Designing a minibinder against a bacterial cupin domain

A tryptophan sits on a β-strand of the target, a bacterial Cupin type-2 domain-containing protein, within a largely hydrophobic site bordered by loops. The starting minibinder laid two helices across it.

Target: MPPSFGNLFAGLGCPVEGEVFEDLLRLGRLRIERILSSEYRDGELYDQSQDEWVCLLQGTARLWIDGETVRLEAGDYRFIPAHTPHRVLETSREPHCLWLAVHLHPEGGEEPVAPSE

Starting binder: SSEDEEIKEALEEFLEALEESGENYIENTEKEKGKKFTPEEREEIREKFREVAAQLEELVEKELEARRKS

The two are predicted to dock like this:
Amino acid sequence: MPPSFGNLFAGLGCPVEGEVFEDLLRLGRLRIERILSSEYRDGELYDQSQDEWVCLLQGTARLWIDGETVRLEAGDYRFIPAHTPHRVLETSREPHCLWLAVHLHPEGGEEPVAPSE
Amino acid sequence: SSEDEEIKEALEEFLEALEESGENYIENTEKEKGKKFTPEEREEIREKFREVAAQLEELVEKELEARRKS
Repeated sequence: MPPSFGNLFAGLGCPVEGEVFEDLLRLGRLRIERILSSEYRDGELYDQSQDEWVCLLQGTARLWIDGETVRLEAGDYRFIPAHTPHRVLETSREPHCLWLAVHLHPEGGEEPVAPSE
Repeated sequence: SSEDEEIKEALEEFLEALEESGENYIENTEKEKGKKFTPEEREEIREKFREVAAQLEELVEKELEARRKS
């Protein structure tokens, strides 16, 4: 459980190749993770069984979600319903993107999915 | 139900931290850039973080309620 005084921006400052994932909360169907992304383009297409709410805390990014392209800046968020195809089109380098992702899994059997981003 | 209540309690604590993260974002960014935001820019950032937390709370409450109805 994250503490009342947690800092979502802690541990930033070292370059990261690829993506670094940190579980912030894992409780039943709910999973909250922090993601630090390196710069990349044309990410993989995903179509997942859980609802996902994703917020960009730092950096800029472009997402493709079910036919719509959106640009995110710090503080922007998007809800991605289950079974909605989506992919990251690009992420910034200066600064690297810091994401907050919230997954709400279907009841009754969908355990945490390995990161696919 | 018991799990739902644990989720709500954990979420409430997390949402408070998320709202307060606006200050951490401001501090971290000013440190890296060597420049300060204006008061108006700071308030805009705080408002965004409050909005983000409110939307996350609403989403989770809707999903928990939808489960009860089905």

Nothing here was measured experimentally: all structures and outcomes were computed. Each mutant was made from the current lead, the best design up to that point, and judged against it. Replacements were always in the binder.

The first mutant combined E13T and L56I. E13 had grazed target P2, while L56, on helix 2, rested against the tryptophan, target W53, and nearby V102. The pair ranked worse and could not be placed reliably. A β-branched side chain may have fitted poorly at 56, though either replacement could have been responsible.

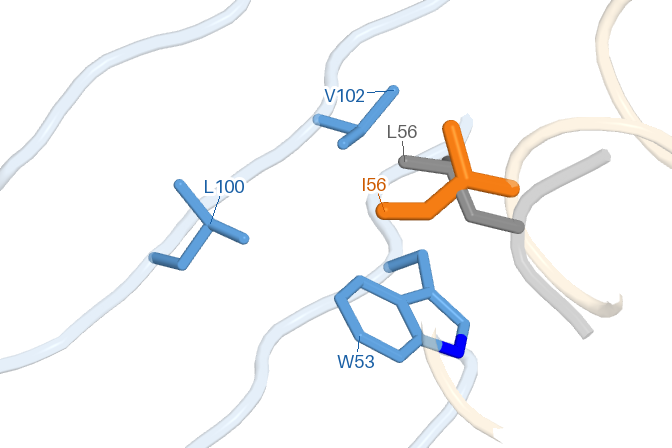
L56I beside target W53, L100 and V102, with the old side chain gray, the new one orange and target residues blue. Throughout, dashed lines are the polar contacts of just the one model drawn; the description keeps to bonds found in a majority of the models.

Next came A10Q and V52N. A10 had touched target L25, and V52 lay among target W53, C55, G75 and Y77. This mutant outperformed the start in silico and became the current lead. Q10 only brushed L25, while N52 stayed against W53 and Y77 and hydrogen-bonded to the G75 backbone. Satisfying that backbone group plausibly helped.

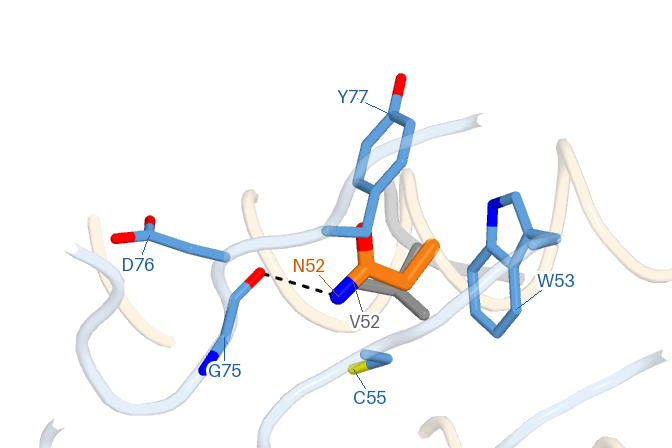
V52N among target W53, C55, G75 and Y77.

L18Q and F49I changed a leucine touching target L8 and L100 and a ring covering target L57, A74 and G75. The result was far inferior by the score, with no dependable binding geometry. Adding polarity and removing aromatic surface probably disrupted the hydrophobic center.

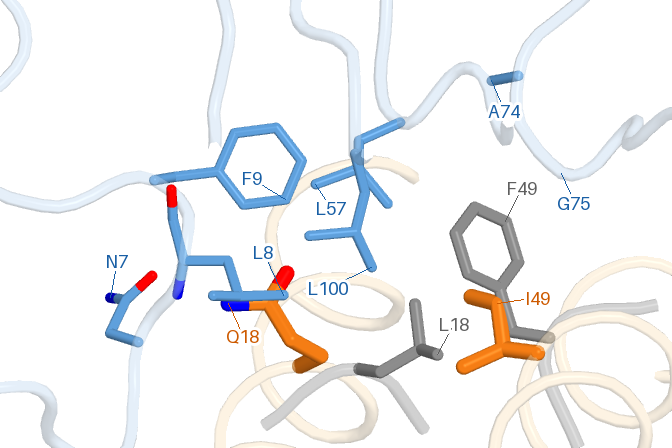
L18Q and F49I overlaid on the earlier pose, near target L8, L57, A74 and L100.

S21A and L56M altered contacts with target F9 and with target W53 and V102, respectively. Together they were expected to hurt. Both residues kept their partners, and M56 also reached target I32, so the contacts did not explain the loss.

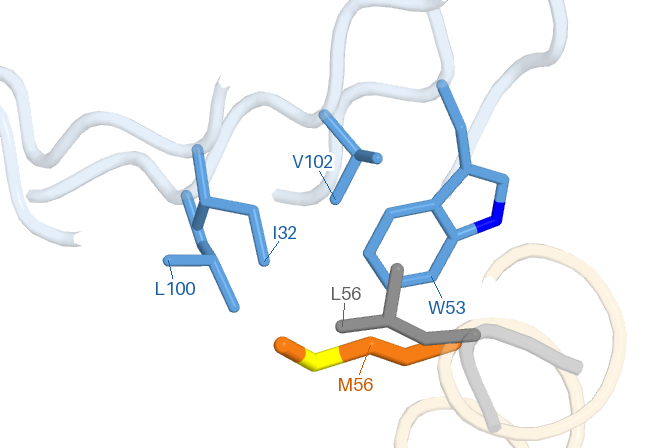
L56M near target I32, W53 and V102.

Q10D came with K48E. Q10 had skimmed target L25, whereas K48 lay on target G75 and formed a salt bridge with D76. The mutant ranked far worse, and its placement was uncertain. Repulsion between E48 and target D76 was the likeliest cause, although it was not isolated.

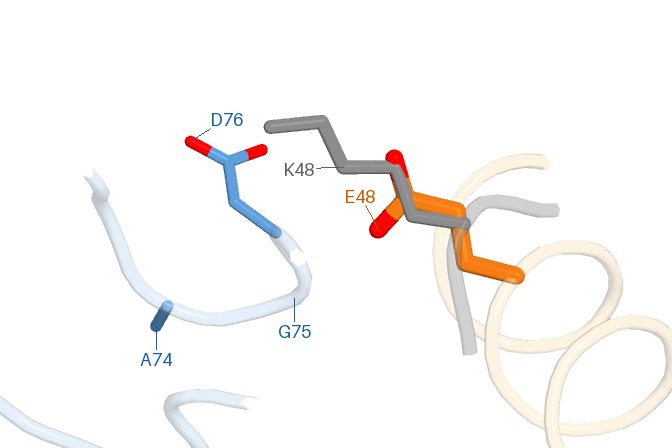
K48E beside target A74, G75 and D76.

Q55A and E63D shortened two helix 2 side chains. Q55 had touched target Y77, while E63 paired with target R29 and leaned on L104. This mutant outperformed the current lead in silico by a wide margin and replaced it. Those contacts all survived, and binder L59 gained target L104. Shorter side chains perhaps let the helix settle more snugly.

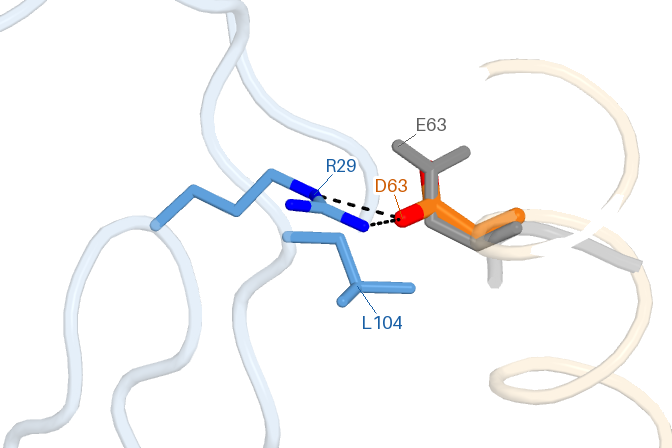
E63D with target R29 and L104, the old binder overlaid on the new pose.

L18V, A55L and L64M followed. L18 now contacted target L8 and W53, A55 met target Y77, and L64 grazed target R29. The combination was expected to hurt considerably. V18 scarcely reached target L8 and L100, L55 kept Y77, M64 had no lasting partner, and binder F14 lost L8. Valine was probably too short to fill leucine's space.

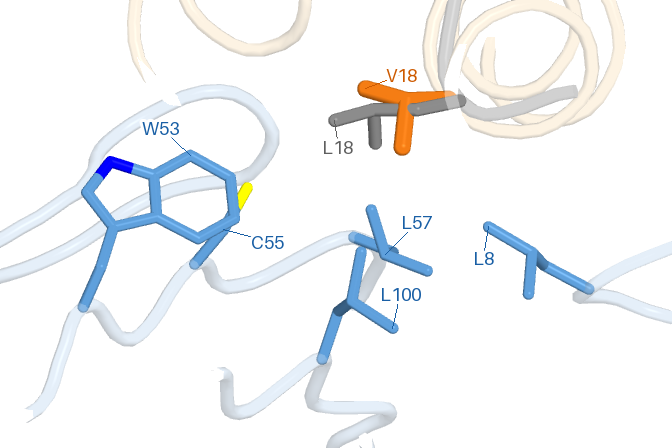
L18V near target L8, W53 and L100.

Another mutant carried D4S, F14W and L18I. D4 had brushed target R29, F14 nestled among target F5, L8, I32 and L100, and L18 met target L8 and W53. It underperformed badly in silico, yielding no trustworthy pose. The bulkier ring or the altered branching may have clashed, even though both residues remained hydrophobic.

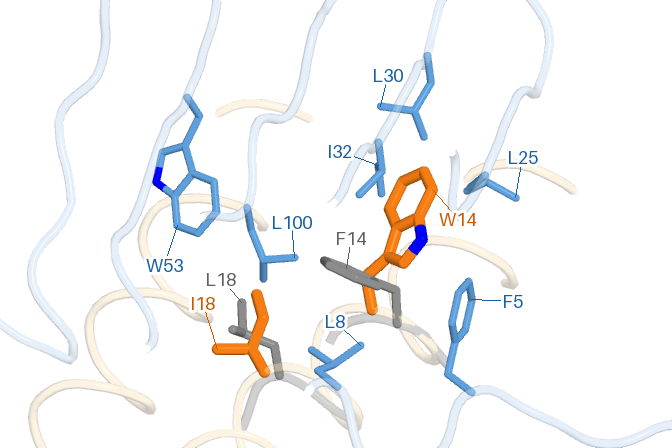
F14W and L18I overlaid on the earlier pose, among target F5, L8, I32, W53 and L100.

I7V, E51G and L56F were tried together. I7 had rested on target L27, E51 skimmed target Y77, and L56 met target W53 and V102. The mutant was inferior by the score. V7 kept L27 and F56 added target I32, but G51 had no stable contact and binder F14 lost target L8. The ring may have crowded its neighbors, or glycine loosened the helix.

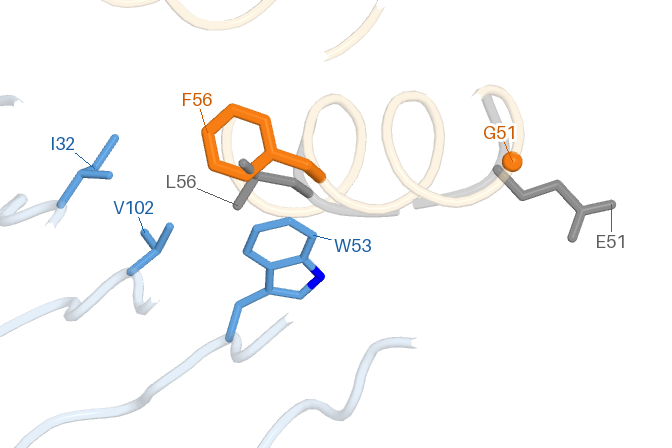
L56F and E51G, with target I32, W53 and V102.

E6D, Y25E and L59E involved three patches: E6 on target L27, Y25 on target F9, Q58 and A74, and L59 on target W53, F79 and L104. They ranked worse. D6 hardly reached L27, E25 retained only A74, and E59 only F79. Carboxylates were presumably poor cover for these largely nonpolar surfaces.

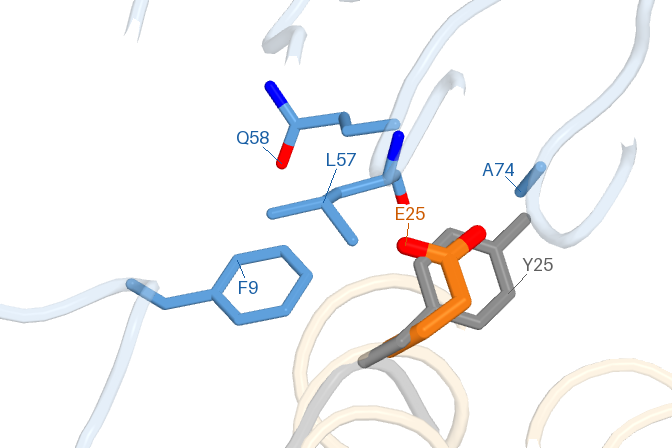
Y25E near target F9, Q58 and A74.

S21P and N24Q faced the target's N-terminal loop, where S21 grazed L8 and F9, and N24 touched F9 and hydrogen-bonded to N7. The pair underperformed in silico. P21 brushed F9 and Q24 bonded to the backbone of target G6 and L8, but contacts shifted along helix 1, with binder I7 trading target L27 for L30. Proline may have distorted the helix.

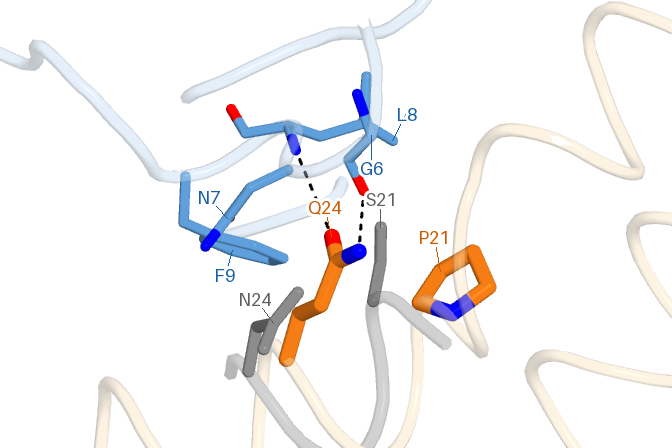
N24Q and S21P beside target G6, N7, L8 and F9.

In the mutant with E6I, A17G and Y25M, E6 had met target L27, A17 target F5 and L8, and Y25 target F9, Q58 and A74. These replacements were expected to hurt. I6 kept L27, G17 only skimmed L8, and M25 lost Q58, although binder N28 gained a hydrogen bond to it. Glycine's flexibility or the missing ring could have outweighed that gain.

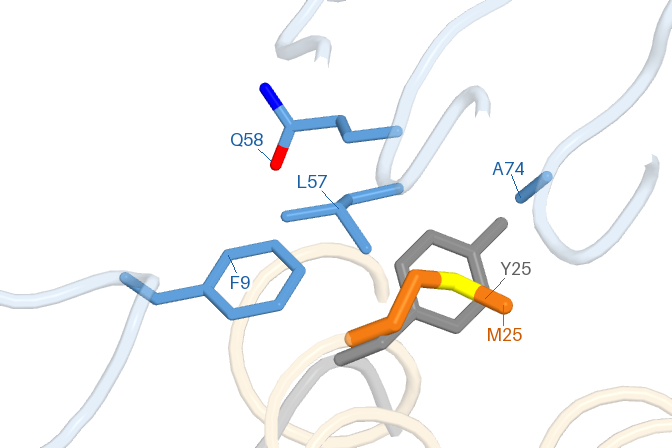
Y25M near target F9, Q58 and A74.

Then came E3Y, F14L and E51V. E3 had lightly touched target L27, G28 and R29, F14 sat among target F5, L8, I32 and L100, and E51 grazed target Y77. Superior by the score, this mutant became the current lead. Y3 lay against L27 and hydrogen-bonded to the L27 and R29 backbone, L14 kept all its partners but L8, and V51 remained peripheral. Firmer anchoring at position 3 was a plausible contributor.

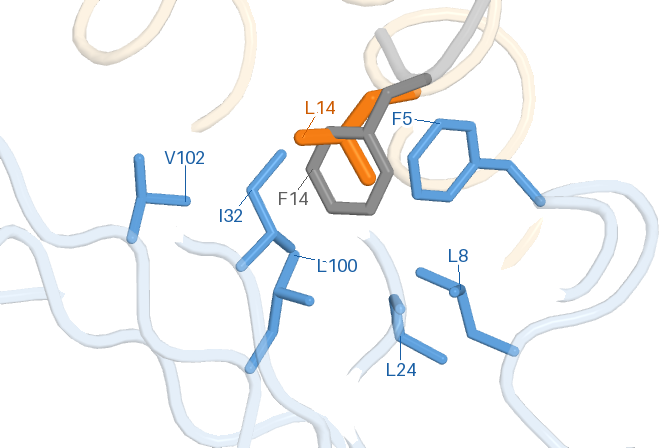
F14L among target F5, L8, I32 and L100.

K62A removed a lysine with no persistent target contact, while D63E restored glutamate beside target R29 and L104. The mutant ranked far worse. E63 kept the salt bridge and reached target L27, L30 and the R29 backbone, but binder L18, N52 and L59 lost target W53, Y77 and L104, respectively. The longer acid seemingly gained local contacts at the expense of the wider fit.

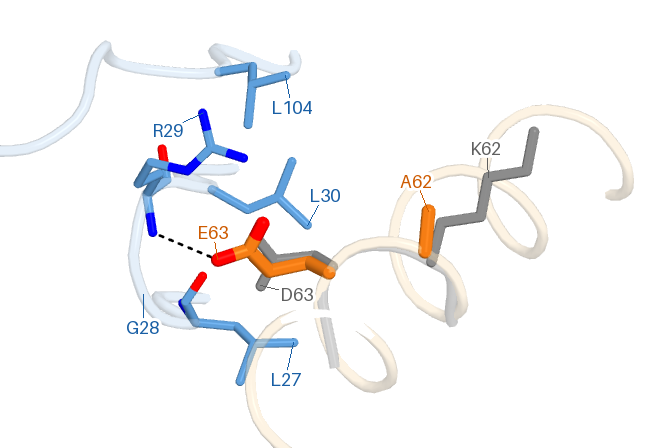
D63E and K62A with target L27, R29, L30 and L104, the old binder overlaid on the new pose.

I7V returned alongside E13P and K33L. I7 had contacted target L27 and L30, E13 touched target F5, and K33 brushed target E94. The combination ranked better and was kept. V7 held both partners, P13 made no regular contact, and L33 settled on target P95. That nonpolar contact may have helped, as may new ones from binder Q10 and L18 to target L27 and L8.

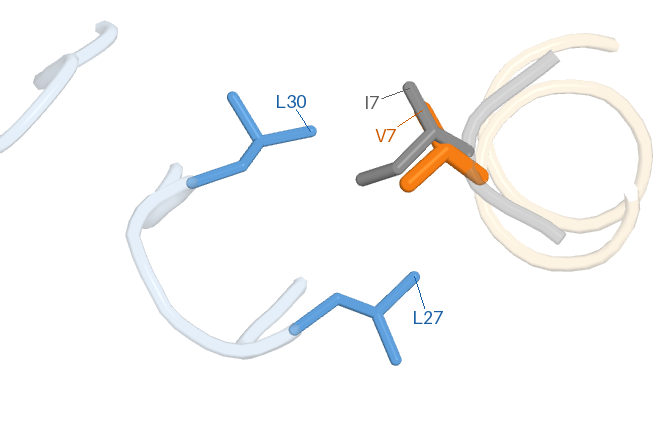
I7V beside target L27 and L30.

S21A, N28G and A55F changed residues that had met target F9, grazed target Q58 and touched target Y77, respectively. The mutant underperformed in silico. A21 made only glancing contacts and G28 none that lasted. F55 added target W53, but binder L18 lost W53 and N52 lost Y77, suggesting that the ring displaced other contacts.

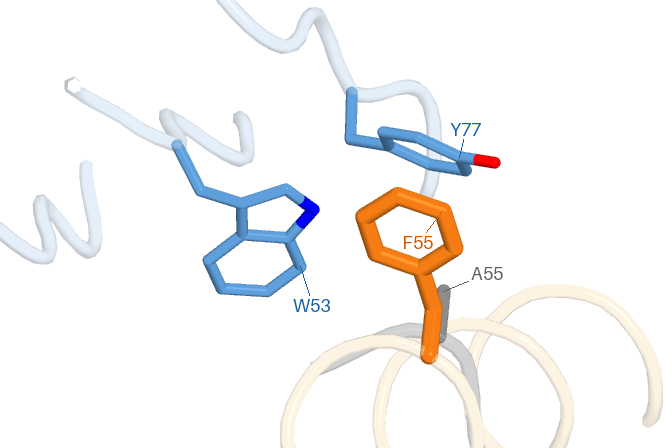
A55F beside target W53 and Y77.

The best design was therefore the lead that acquired I7V, E13P and K33L, on top of E3Y, A10Q, F14L, E51V, V52N, Q55A and E63D. It ranked far better than the start, with a confidently predicted interface.

Final binder: SSYDEEVKEQLEPLLEALEESGENYIENTEKELGKKFTPEEREEIREKFRVNAAALEELVEKDLEARRKS

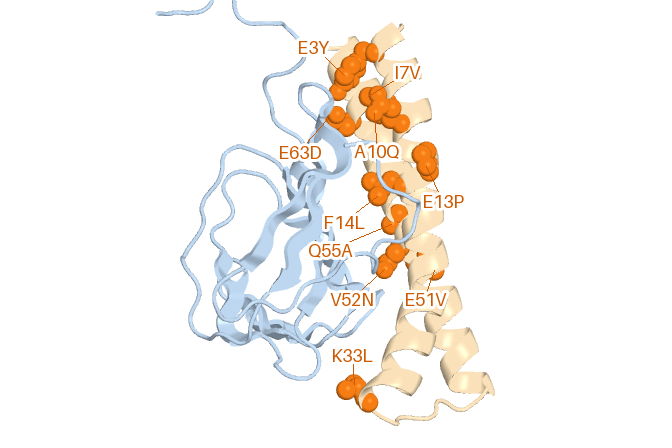
The final complex, with the target pale blue, the binder pale orange and side chains that differ from the start as orange spheres.

The predictions favored leucines at binder positions 18, 56 and 59 around target W53, flanked by aromatic Y25 and F49 near target A74. Binder Y3, V7 and L14 covered target L27, L30 and I32. Polar binder residues had specific partners: N24 with target N7, N52 with the target G75 backbone, K48 with target D76, and the short acid D63 with target R29. Small A55 suited target Y77. Because replacements came in groups, these individual preferences remained inferences. The predictions disfavored mutants that replaced L18 or L56, put acids at 25, 48 or 59, enlarged 55 or 63, or introduced glycine into the helices, even when they added contacts.